Interviewer: The target is a DUF1795 domain-containing protein from Amycolatopsis, possibly just one domain of it, and the binder is a 69-residue minibinder.

Target: MTLPVSIHFGLPDGWEPVPARDAAFAAVRSDTAGIMLTGGMWPSAVPLREVAAGSAADLRETAAEVTVLSGDEIGGDGFVQELRFTAGGETFVRSEVYLAMGEGAGQRAVVRAVLTCTRAEFDALAGDFREFVGSLGPDD

Starting design: MTRYRAPPRADDGDDDDEDEIASGVESFLRFGNRAAFRKALRIVRRRFGLSDDDDDDDVFRLMREFAER

Backbone model:
């Protein structure tokens, strides 16, 4: 399972790529913090906020105390959602960015970038994640 | 900043350790399952001859080298 389009990106210093199977790319900063890229095709009529809501719903099937902290559109082609959840007695924050990167025949390619880290780490790592997301682009 | 491209379609190799490592990392990233992530780290240590006393940073560096093969 890979991305629906070819993309390029940068990885900030301190993040190490790791093997991935279902995700197209994954990297870790520590044993409590990591990022990944996934993606898929969605009907163009499905708003990105609805795709993001499905992610939160999936997380609720396995994790406790899931709270959507924020959700914001990024122009017409992006959506950012922040979540808090508890797993194994530990509280994590997740930042998810959804980017539409191509469209045809009523479908569009959506790339999803995810940061998972502890609440204590988030302020220190959010800038790295923004850099990672800002570097994403389709290959020519 | 190190540049990357999205990996090509997954290689269908039969490396069971690589699959278990990836599964553990992804379970953490998707669901916060740190036990699965720690199991993945133990598999890396075993594969590369590290002990439980070796620093996690060394383990992550070896994961990177393995992932970039």
């Amino acid at each position: 399972m890979t991305l629906p389009v070819s993309i390029h990106f940068g990885l900030p210093d301190g993040w190490e790529p790791v093997p991935a199977r279902d995700a197209a790319f994954a990297a870790v900063r520590s044993d409590t913090a990591g990022i990944m890229l996934t993606g898929g095709m969605w009907p163009s009529a499905v708003p990105l906020r609805e795709v993001a809501a499905g992610s939160a719903a999936d997380l609720r099937e396995t994790a406790a105390e899931v709270t959507v902290l924020s959700g914001d559109e990024i122009g017409g082609d992006g959506f950012v959602q922040e979540l808090r959840f508890t797993a194994g007695g530990e509280t994590f924050v997740r930042s998810e960015v959804y980017l539409a990167m191509g469209e045809g025949a009523g479908q569009r390619a959506v790339v999803r970038a995810v940061l998972t880290c502890t609440r204590a780490e988030f302020d220190a790592l959010a800038g790295d994640f923004r850099e990672f997301v800002g570097s994403l682009g389709p290959d020519d | 900043m190190t540049r990357y491209r999205a990996p090509p379609r997954a290689d269908d190799g039969d490396d069971d350790d690589e699959d278990e490592i990836a599964s553990g990392v992804e379970s953490f990233l998707r669901f916060g399952n740190r036990a699965a992530f720690r199991k993945a780290l133990r598999i890396v240590r075993r594969r590369f001859g590290l002990s439980d006393d070796d620093d996690d940073d060394d383990v992550f560096r070896l994961m990177r080298e393995f992932a970039e093969r």

How does this design sit?

Designer: A short binder strand pairs with the target around Phe9 and Leu11. The binder's first helix runs from target Val18 and Arg21 toward Met36 and Arg94, its second meets Asp31, and its third covers Glu16 through Pro19. All structures and binding outcomes here are computed, not measured.

Interviewer: Binder Ser23 only grazes target Arg21. Might the Ser23Asp variant be expected to bind more poorly?

Designer: No, binding should be similar. The aspartate forms a salt bridge with Arg21, but water may compete for both charges. The parent sequence, meaning the best so far, stays.

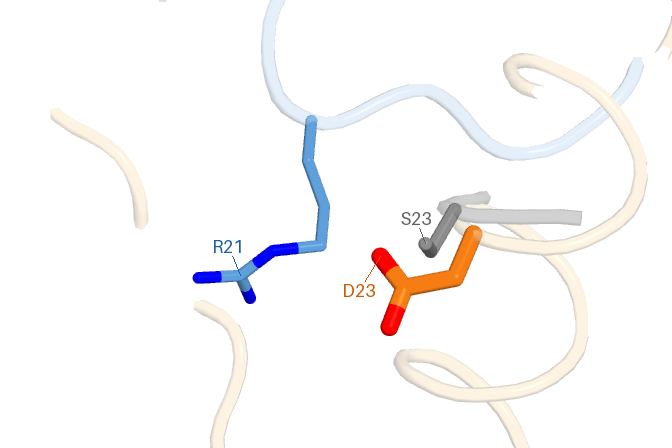
Ser23Asp beside target Arg21, with the old side chain gray, the new one orange and target residues blue. These views use one predicted model apiece and draw its polar contacts as dashes; some don't hold up in repeat predictions, and the text doesn't count them.

Interviewer: Val25 rests on target Val18, and Phe37 on Val28 and Asp31. Which way do Ser23Asp, Val25Tyr and Phe37His together shift affinity?

Designer: It likely drops sharply, and the complex cannot be modelled with confidence. Tyrosine may crowd a valine-sized space, or histidine may weaken a nonpolar contact. We keep the parent.

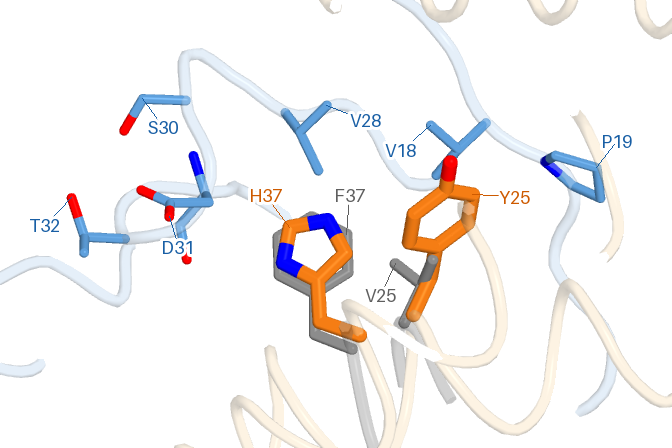
Phe37His and Val25Tyr near target Val18, Pro19, Val28 and Asp31.

Interviewer: Arg34 makes salt bridges to target Asp31 and Glu90, hydrogen-bonds to Asp31's backbone and lies against Thr32 and Phe92. How does Arg34Ala alter recognition?

Designer: Predicted recognition worsens, so arginine stays. Alanine holds no lasting contact, presumably lacking both the reach and the charge for this acidic patch.

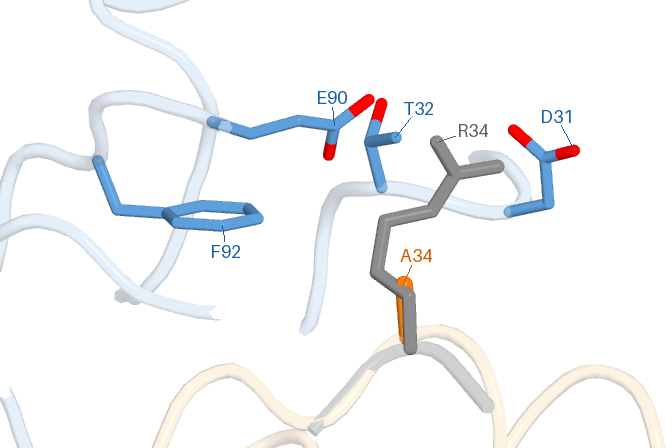
Arg34Ala with target Asp31, Thr32, Glu90 and Phe92.

Interviewer: Leu41 just brushes target Asp31. Leu41Lys would impair recognition: true?

Designer: Not true; it is predicted to improve. Lysine forms a salt bridge with Asp31, and a polar partner probably suits that carboxylate better than leucine does. This becomes the parent sequence.

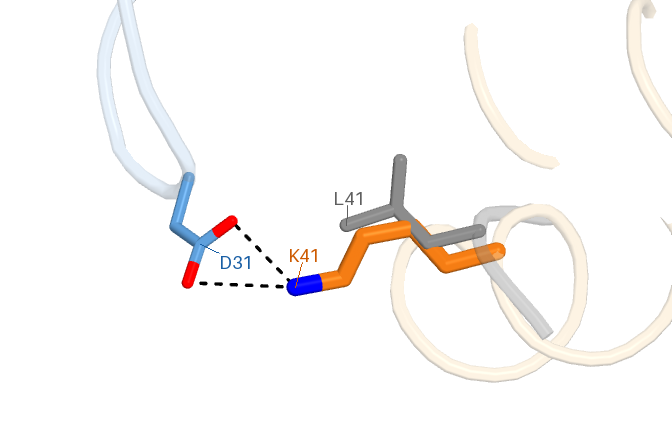
Leu41Lys beside target Asp31.

Interviewer: In this parent, Ser23 has no persistent target contact. Does Ser23Asp give better affinity here?

Designer: No, about equal predicted affinity. The salt bridge to target Arg21 appears again without evident benefit, and the parent stands.

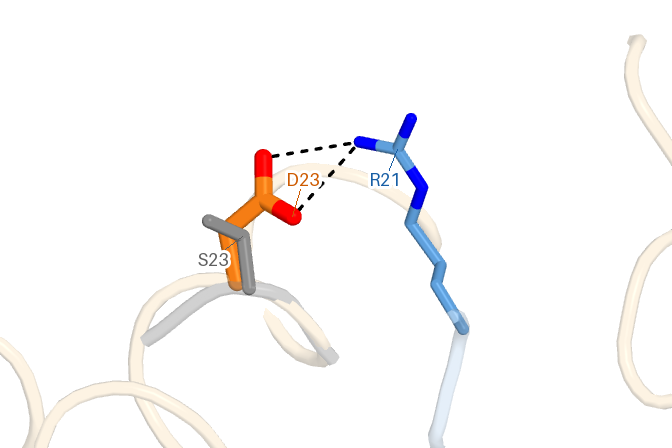
Ser23Asp next to target Arg21.

Interviewer: Phe60 lies against target Glu16, Val28, Ser30 and Asp31. Is the Phe60Tyr variant going to bind worse?

Designer: Yes, worse in the prediction. Tyrosine hydrogen-bonds to Asp31 and reaches Val18, but loses Ser30, and some first-helix contacts go too. Fitting the hydroxyl may shift the binder, so phenylalanine stays.

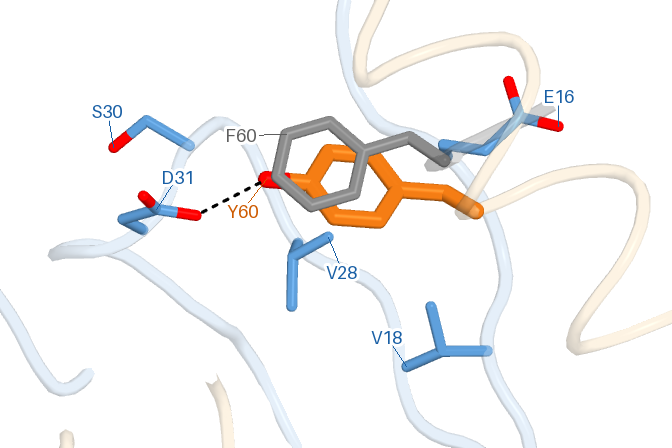
Phe60Tyr among target Glu16, Val18, Val28, Ser30 and Asp31.

Interviewer: Met1 touches target Gly10, Leu11 and Glu131. Might Met1Pro be expected to weaken binding?

Designer: No, it should be similar. Proline only skims Leu11, Pro12, Asp13 and Glu131, suggesting that the terminal side chain contributes little. The parent is unchanged.

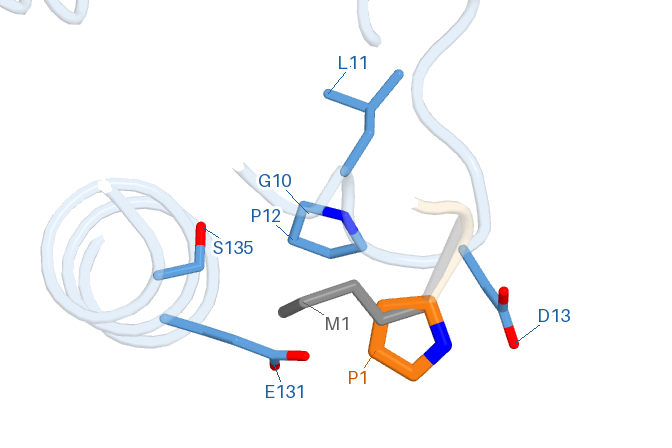
Met1Pro near target Gly10, Leu11, Pro12, Asp13 and Glu131.

Interviewer: Glu26 lies along target Ala20 to Ala23, making backbone hydrogen bonds but sitting near acidic Asp22. Phe31 touches target Thr62, and Ser23 has no lasting contact. Predict the shift in affinity for Ser23Asp, Glu26Trp and Phe31Ala together.

Designer: Upward; affinity likely rises, and all three are carried forward. Tryptophan covers the same loop and extends to target Met36 and Thr38, Asp23 pairs with Arg21, and Ala31 sits lightly near Leu59 and Thr62. Trading charge repulsion for broad packing could explain it, but so could the smaller residue at 31.

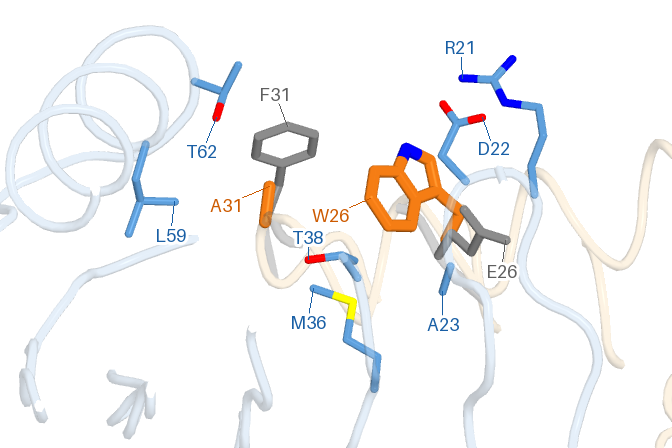
Glu26Trp and Phe31Ala with target Arg21, Asp22, Ala23, Met36, Thr38, Leu59 and Thr62.

Interviewer: Phe66 rests against target Pro19. How does Phe66Ile alter recognition?

Designer: Modelled recognition improves, giving a new parent sequence. Isoleucine keeps the Pro19 contact, while binder Met63 gains one and binder Arg64 and Ala67 engage target Pro17. Removing the ring may let the third helix settle closer.

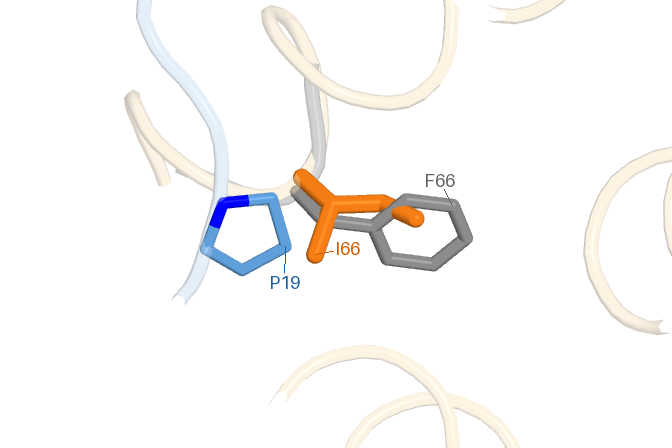
Phe66Ile beside target Pro19.

Interviewer: Ala31 makes only glancing contacts, including target Leu59, Thr62, Phe85 and Arg94. Ala31Asn would impair recognition: true?

Designer: True, according to the prediction. Asparagine hydrogen-bonds to Thr62, but the binder's N-terminus loses contacts with target Gly10 and Leu11. A polar amide may fit poorly in these partly hydrophobic surroundings. Alanine stays.

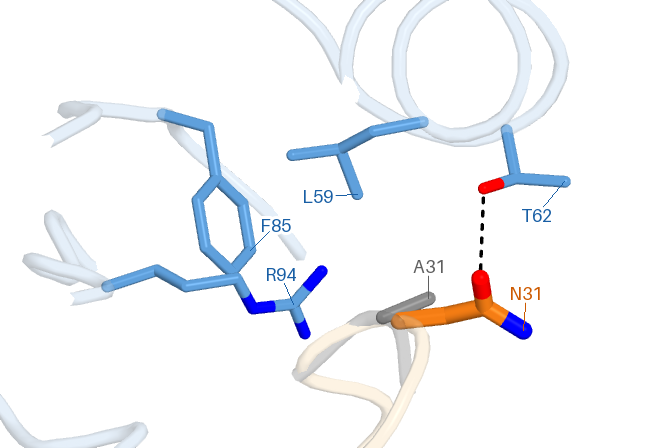
Ala31Asn with target Leu59, Thr62, Phe85 and Arg94.

Interviewer: Tyr4 pairs its backbone with target Phe9 and nestles among Phe9, Leu11, Pro17 and Phe25. Does Tyr4Phe give better affinity?

Designer: No, about equal affinity is expected. Phenylalanine preserves all those contacts, so the hydroxyl seems dispensable. The parent keeps tyrosine.

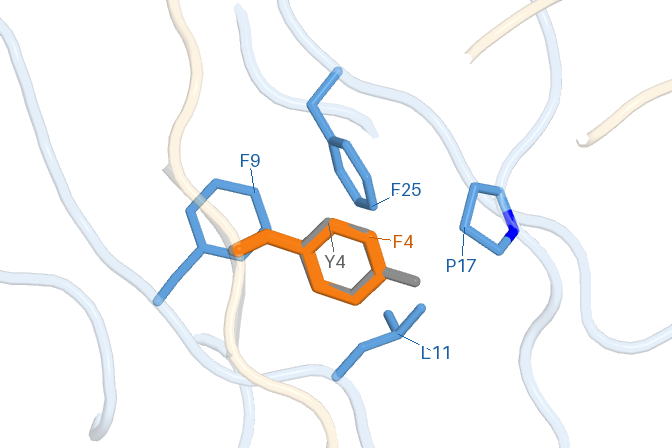
Tyr4Phe among target Phe9, Leu11, Pro17 and Phe25.

Interviewer: Arg3 grazes target Phe9 and Gly10, Arg5 forms a salt bridge with Asp139, and Pro8 touches Val5 and Ser6. Is the variant with Arg3Lys, Arg5Gln and Pro8Leu going to bind worse?

Designer: No, it should bind about equally. Lys3 behaves like the arginine, Gln5 loses the salt bridge, and Leu8 meets target Phe25. The changes may be minor or may cancel, and none is kept.

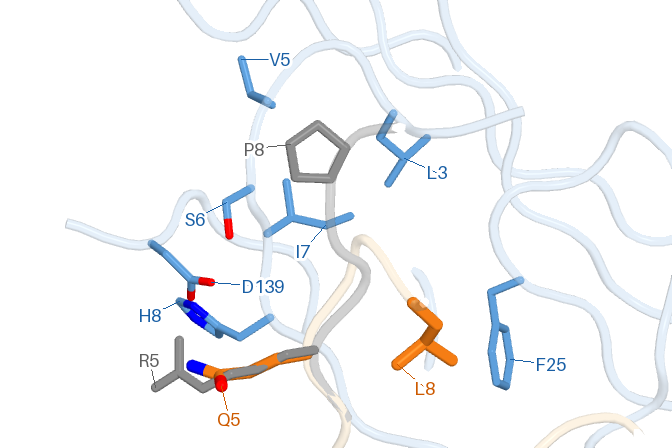
Arg5Gln and Pro8Leu near target Val5, Ser6, Ile7, His8, Phe25 and Asp139.

Interviewer: Ile66 contacts target Pro19. Might Ile66Lys be expected to bind more poorly?

Designer: No, binding should be similar, although lysine has no lasting target contact. The earlier gain may therefore owe more to removing phenylalanine than to isoleucine's own packing. The parent stays.

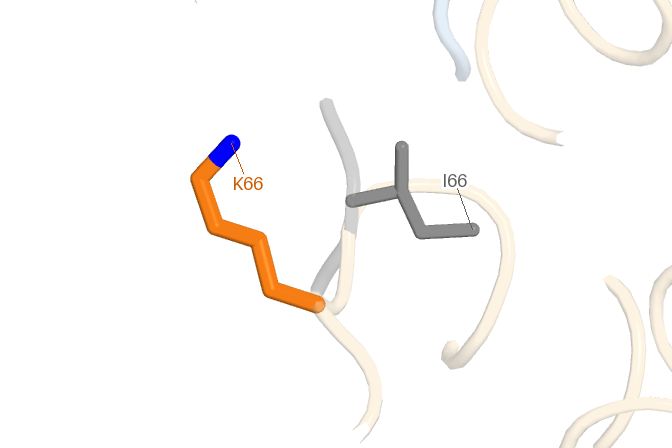
Ile66Lys, with the old binder laid onto the new pose and no target residue close enough to draw.

Interviewer: Arg30 has a backbone hydrogen bond to target Arg94. Which way does Arg30Trp shift affinity?

Designer: Neither way; it is likely unchanged. Tryptophan keeps that bond, adds one to Thr62 and touches Met36, Asp58, Leu59, Arg94 and Arg112. The contacts don't explain the lack of gain, and arginine remains.

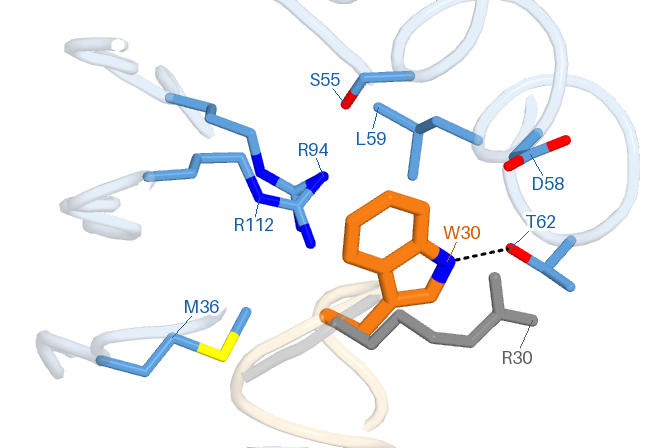
Arg30Trp with target Met36, Asp58, Leu59, Thr62, Arg94 and Arg112.

Interviewer: Lys41 has its salt bridge to target Asp31, while Arg45 and Arg61 hold no regular contacts. How do Lys41Leu, Arg45Lys and Arg61Glu together alter recognition?

Designer: It is predicted to worsen, so the parent stands. Leucine merely brushes Asp31, and the other two still make no lasting contact. Losing Asp31's partner fits the earlier result at 41, though the charge reversal at 61 could contribute.

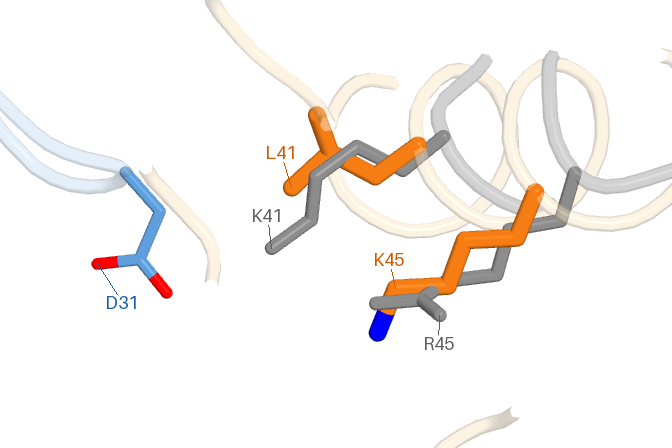
Lys41Leu and Arg45Lys, with target Asp31.

Interviewer: Take that same Lys41, paired with target Asp31. Lys41Gln would impair recognition: true?

Designer: Not true; modelled recognition stays steady. Glutamine hydrogen-bonds to Asp31, suggesting that a polar donor suffices without a full charge. Lysine stays in the parent.

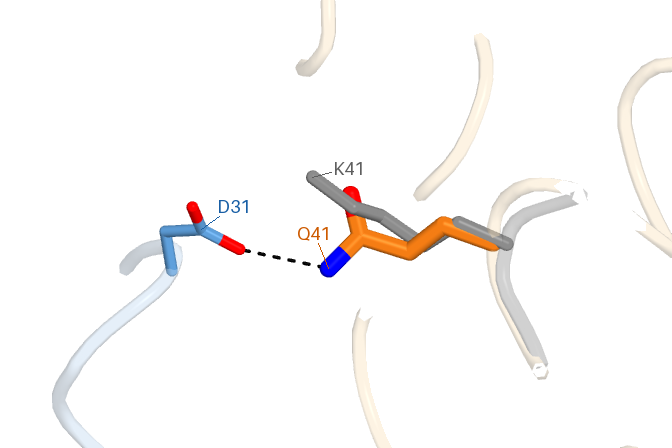
Lys41Gln beside target Asp31.

Interviewer: Ala6 bonds backbone to backbone with target Ile7 and touches Phe9, Val25 sits on Val18 and Pro19, and Asp56 lies near the like-charged Asp31. Do Ala6Leu, Val25Ala and Asp56Tyr together give better affinity?

Designer: No, far poorer predicted affinity, and we keep the parent. Leu6 adds contacts with target Ile7 and Ala24, and Tyr56 hydrogen-bonds to Asp31, but Ala25 trades Val18 and Pro19 for Ala20. That lost packing is a plausible cause, though either larger residue might also disturb the fit.

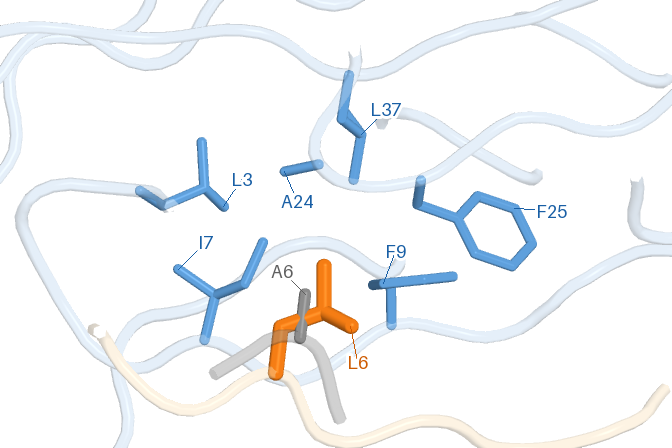
Ala6Leu among target Leu3, Ile7, Phe9, Ala24, Phe25 and Leu37.

Interviewer: Leu29 lies on target Gly34 and Met36, with backbone bonds to Arg94 and Thr116. Met63 covers Val18 and Pro19, and Arg64 holds Glu16 and Pro17. Is the variant with Leu29Ser, Met63Tyr and Arg64Tyr going to bind worse?

Designer: Yes, it is predicted to be much worse, with no reliable placement on the target. Lost leucine packing, a lost Glu16 salt bridge or crowding by the tyrosines could each be responsible. The parent stays.

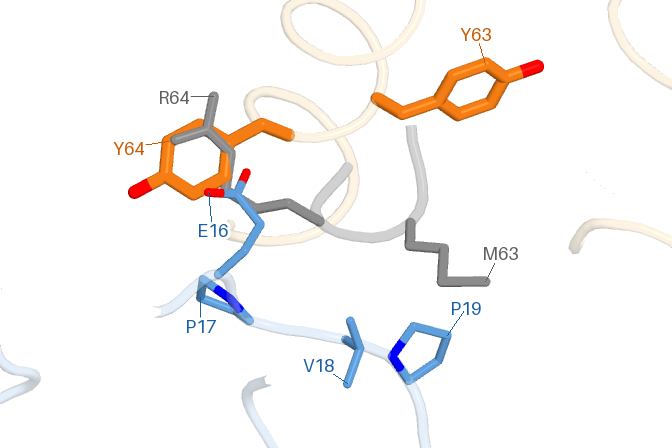
Arg64Tyr and Met63Tyr laid onto the earlier design's pose, with target Glu16, Pro17, Val18 and Pro19.

Interviewer: Met1 touches target Gly10, Leu11 and Glu131, while Asp54 and Arg61 have no persistent contacts. Might Met1Pro, Asp54Ala and Arg61Lys together be expected to weaken binding?

Designer: No, this variant should bind better, and all three are kept. Pro1 skims Leu11 and Glu131, Lys61 grazes Glu16, and Ala54 stays clear, so the contacts don't explain the gain. Met1Pro alone made little difference earlier; removing a negative charge may help against this acidic target.

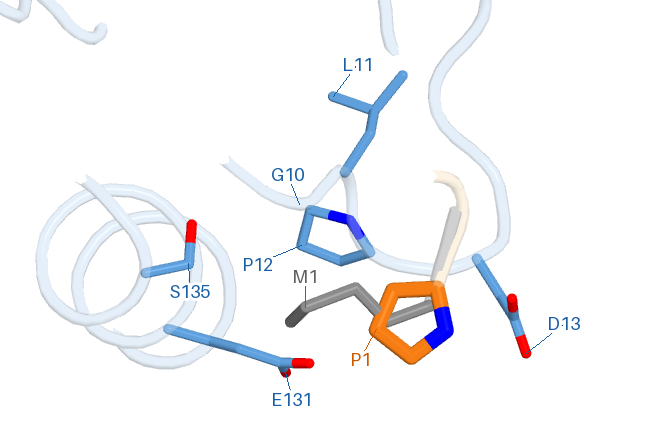
Met1Pro with target Gly10, Leu11, Pro12, Asp13, Glu131 and Ser135.

Interviewer: Which design is best overall?

Designer: That last variant, carrying Met1Pro, Ser23Asp, Glu26Trp, Phe31Ala, Leu41Lys, Asp54Ala, Arg61Lys and Phe66Ile. It is predicted to bind far better than the starting design, with a confidently modelled interface.

Final design: PTRYRAPPRADDGDDDDEDEIADGVWSFLRAGNRAAFRKAKRIVRRRFGLSDDADDDDVFKLMREIAER

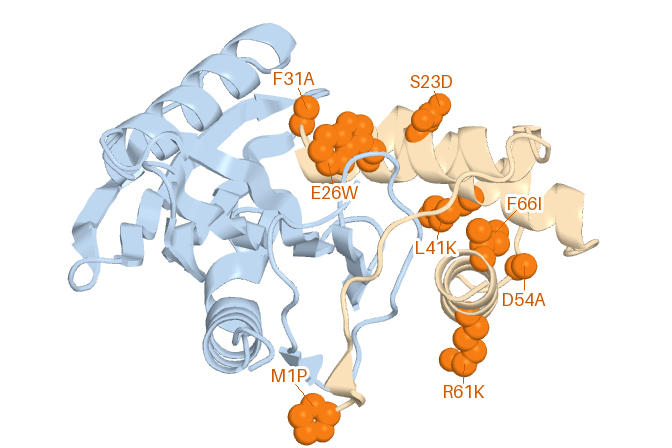
The final complex, with the target pale blue, the binder pale orange and side chains that differ from the start as orange spheres.

Interviewer: What does this target want from a binder?

Designer: The predictions favor arginine at binder position 34 for target Asp31 and Glu90, lysine or glutamine at 41 for Asp31, and phenylalanine at 60 against Val28. Either tyrosine or phenylalanine serves at 4, on the strand paired with target Phe9. Tryptophan at 26 with alanine at 31 is favored, though their gain comes only as part of a combination.

They also support keeping binder Val25, Leu29, Phe37 and Met63 as hydrophobic contacts and Arg64 beside target Glu16, although these change only in groups. They disfavor alanine at 34, leucine at 41, asparagine at 31, tyrosine at 60 and phenylalanine at 66. An added hydrogen bond or salt bridge does not by itself promise better predicted binding.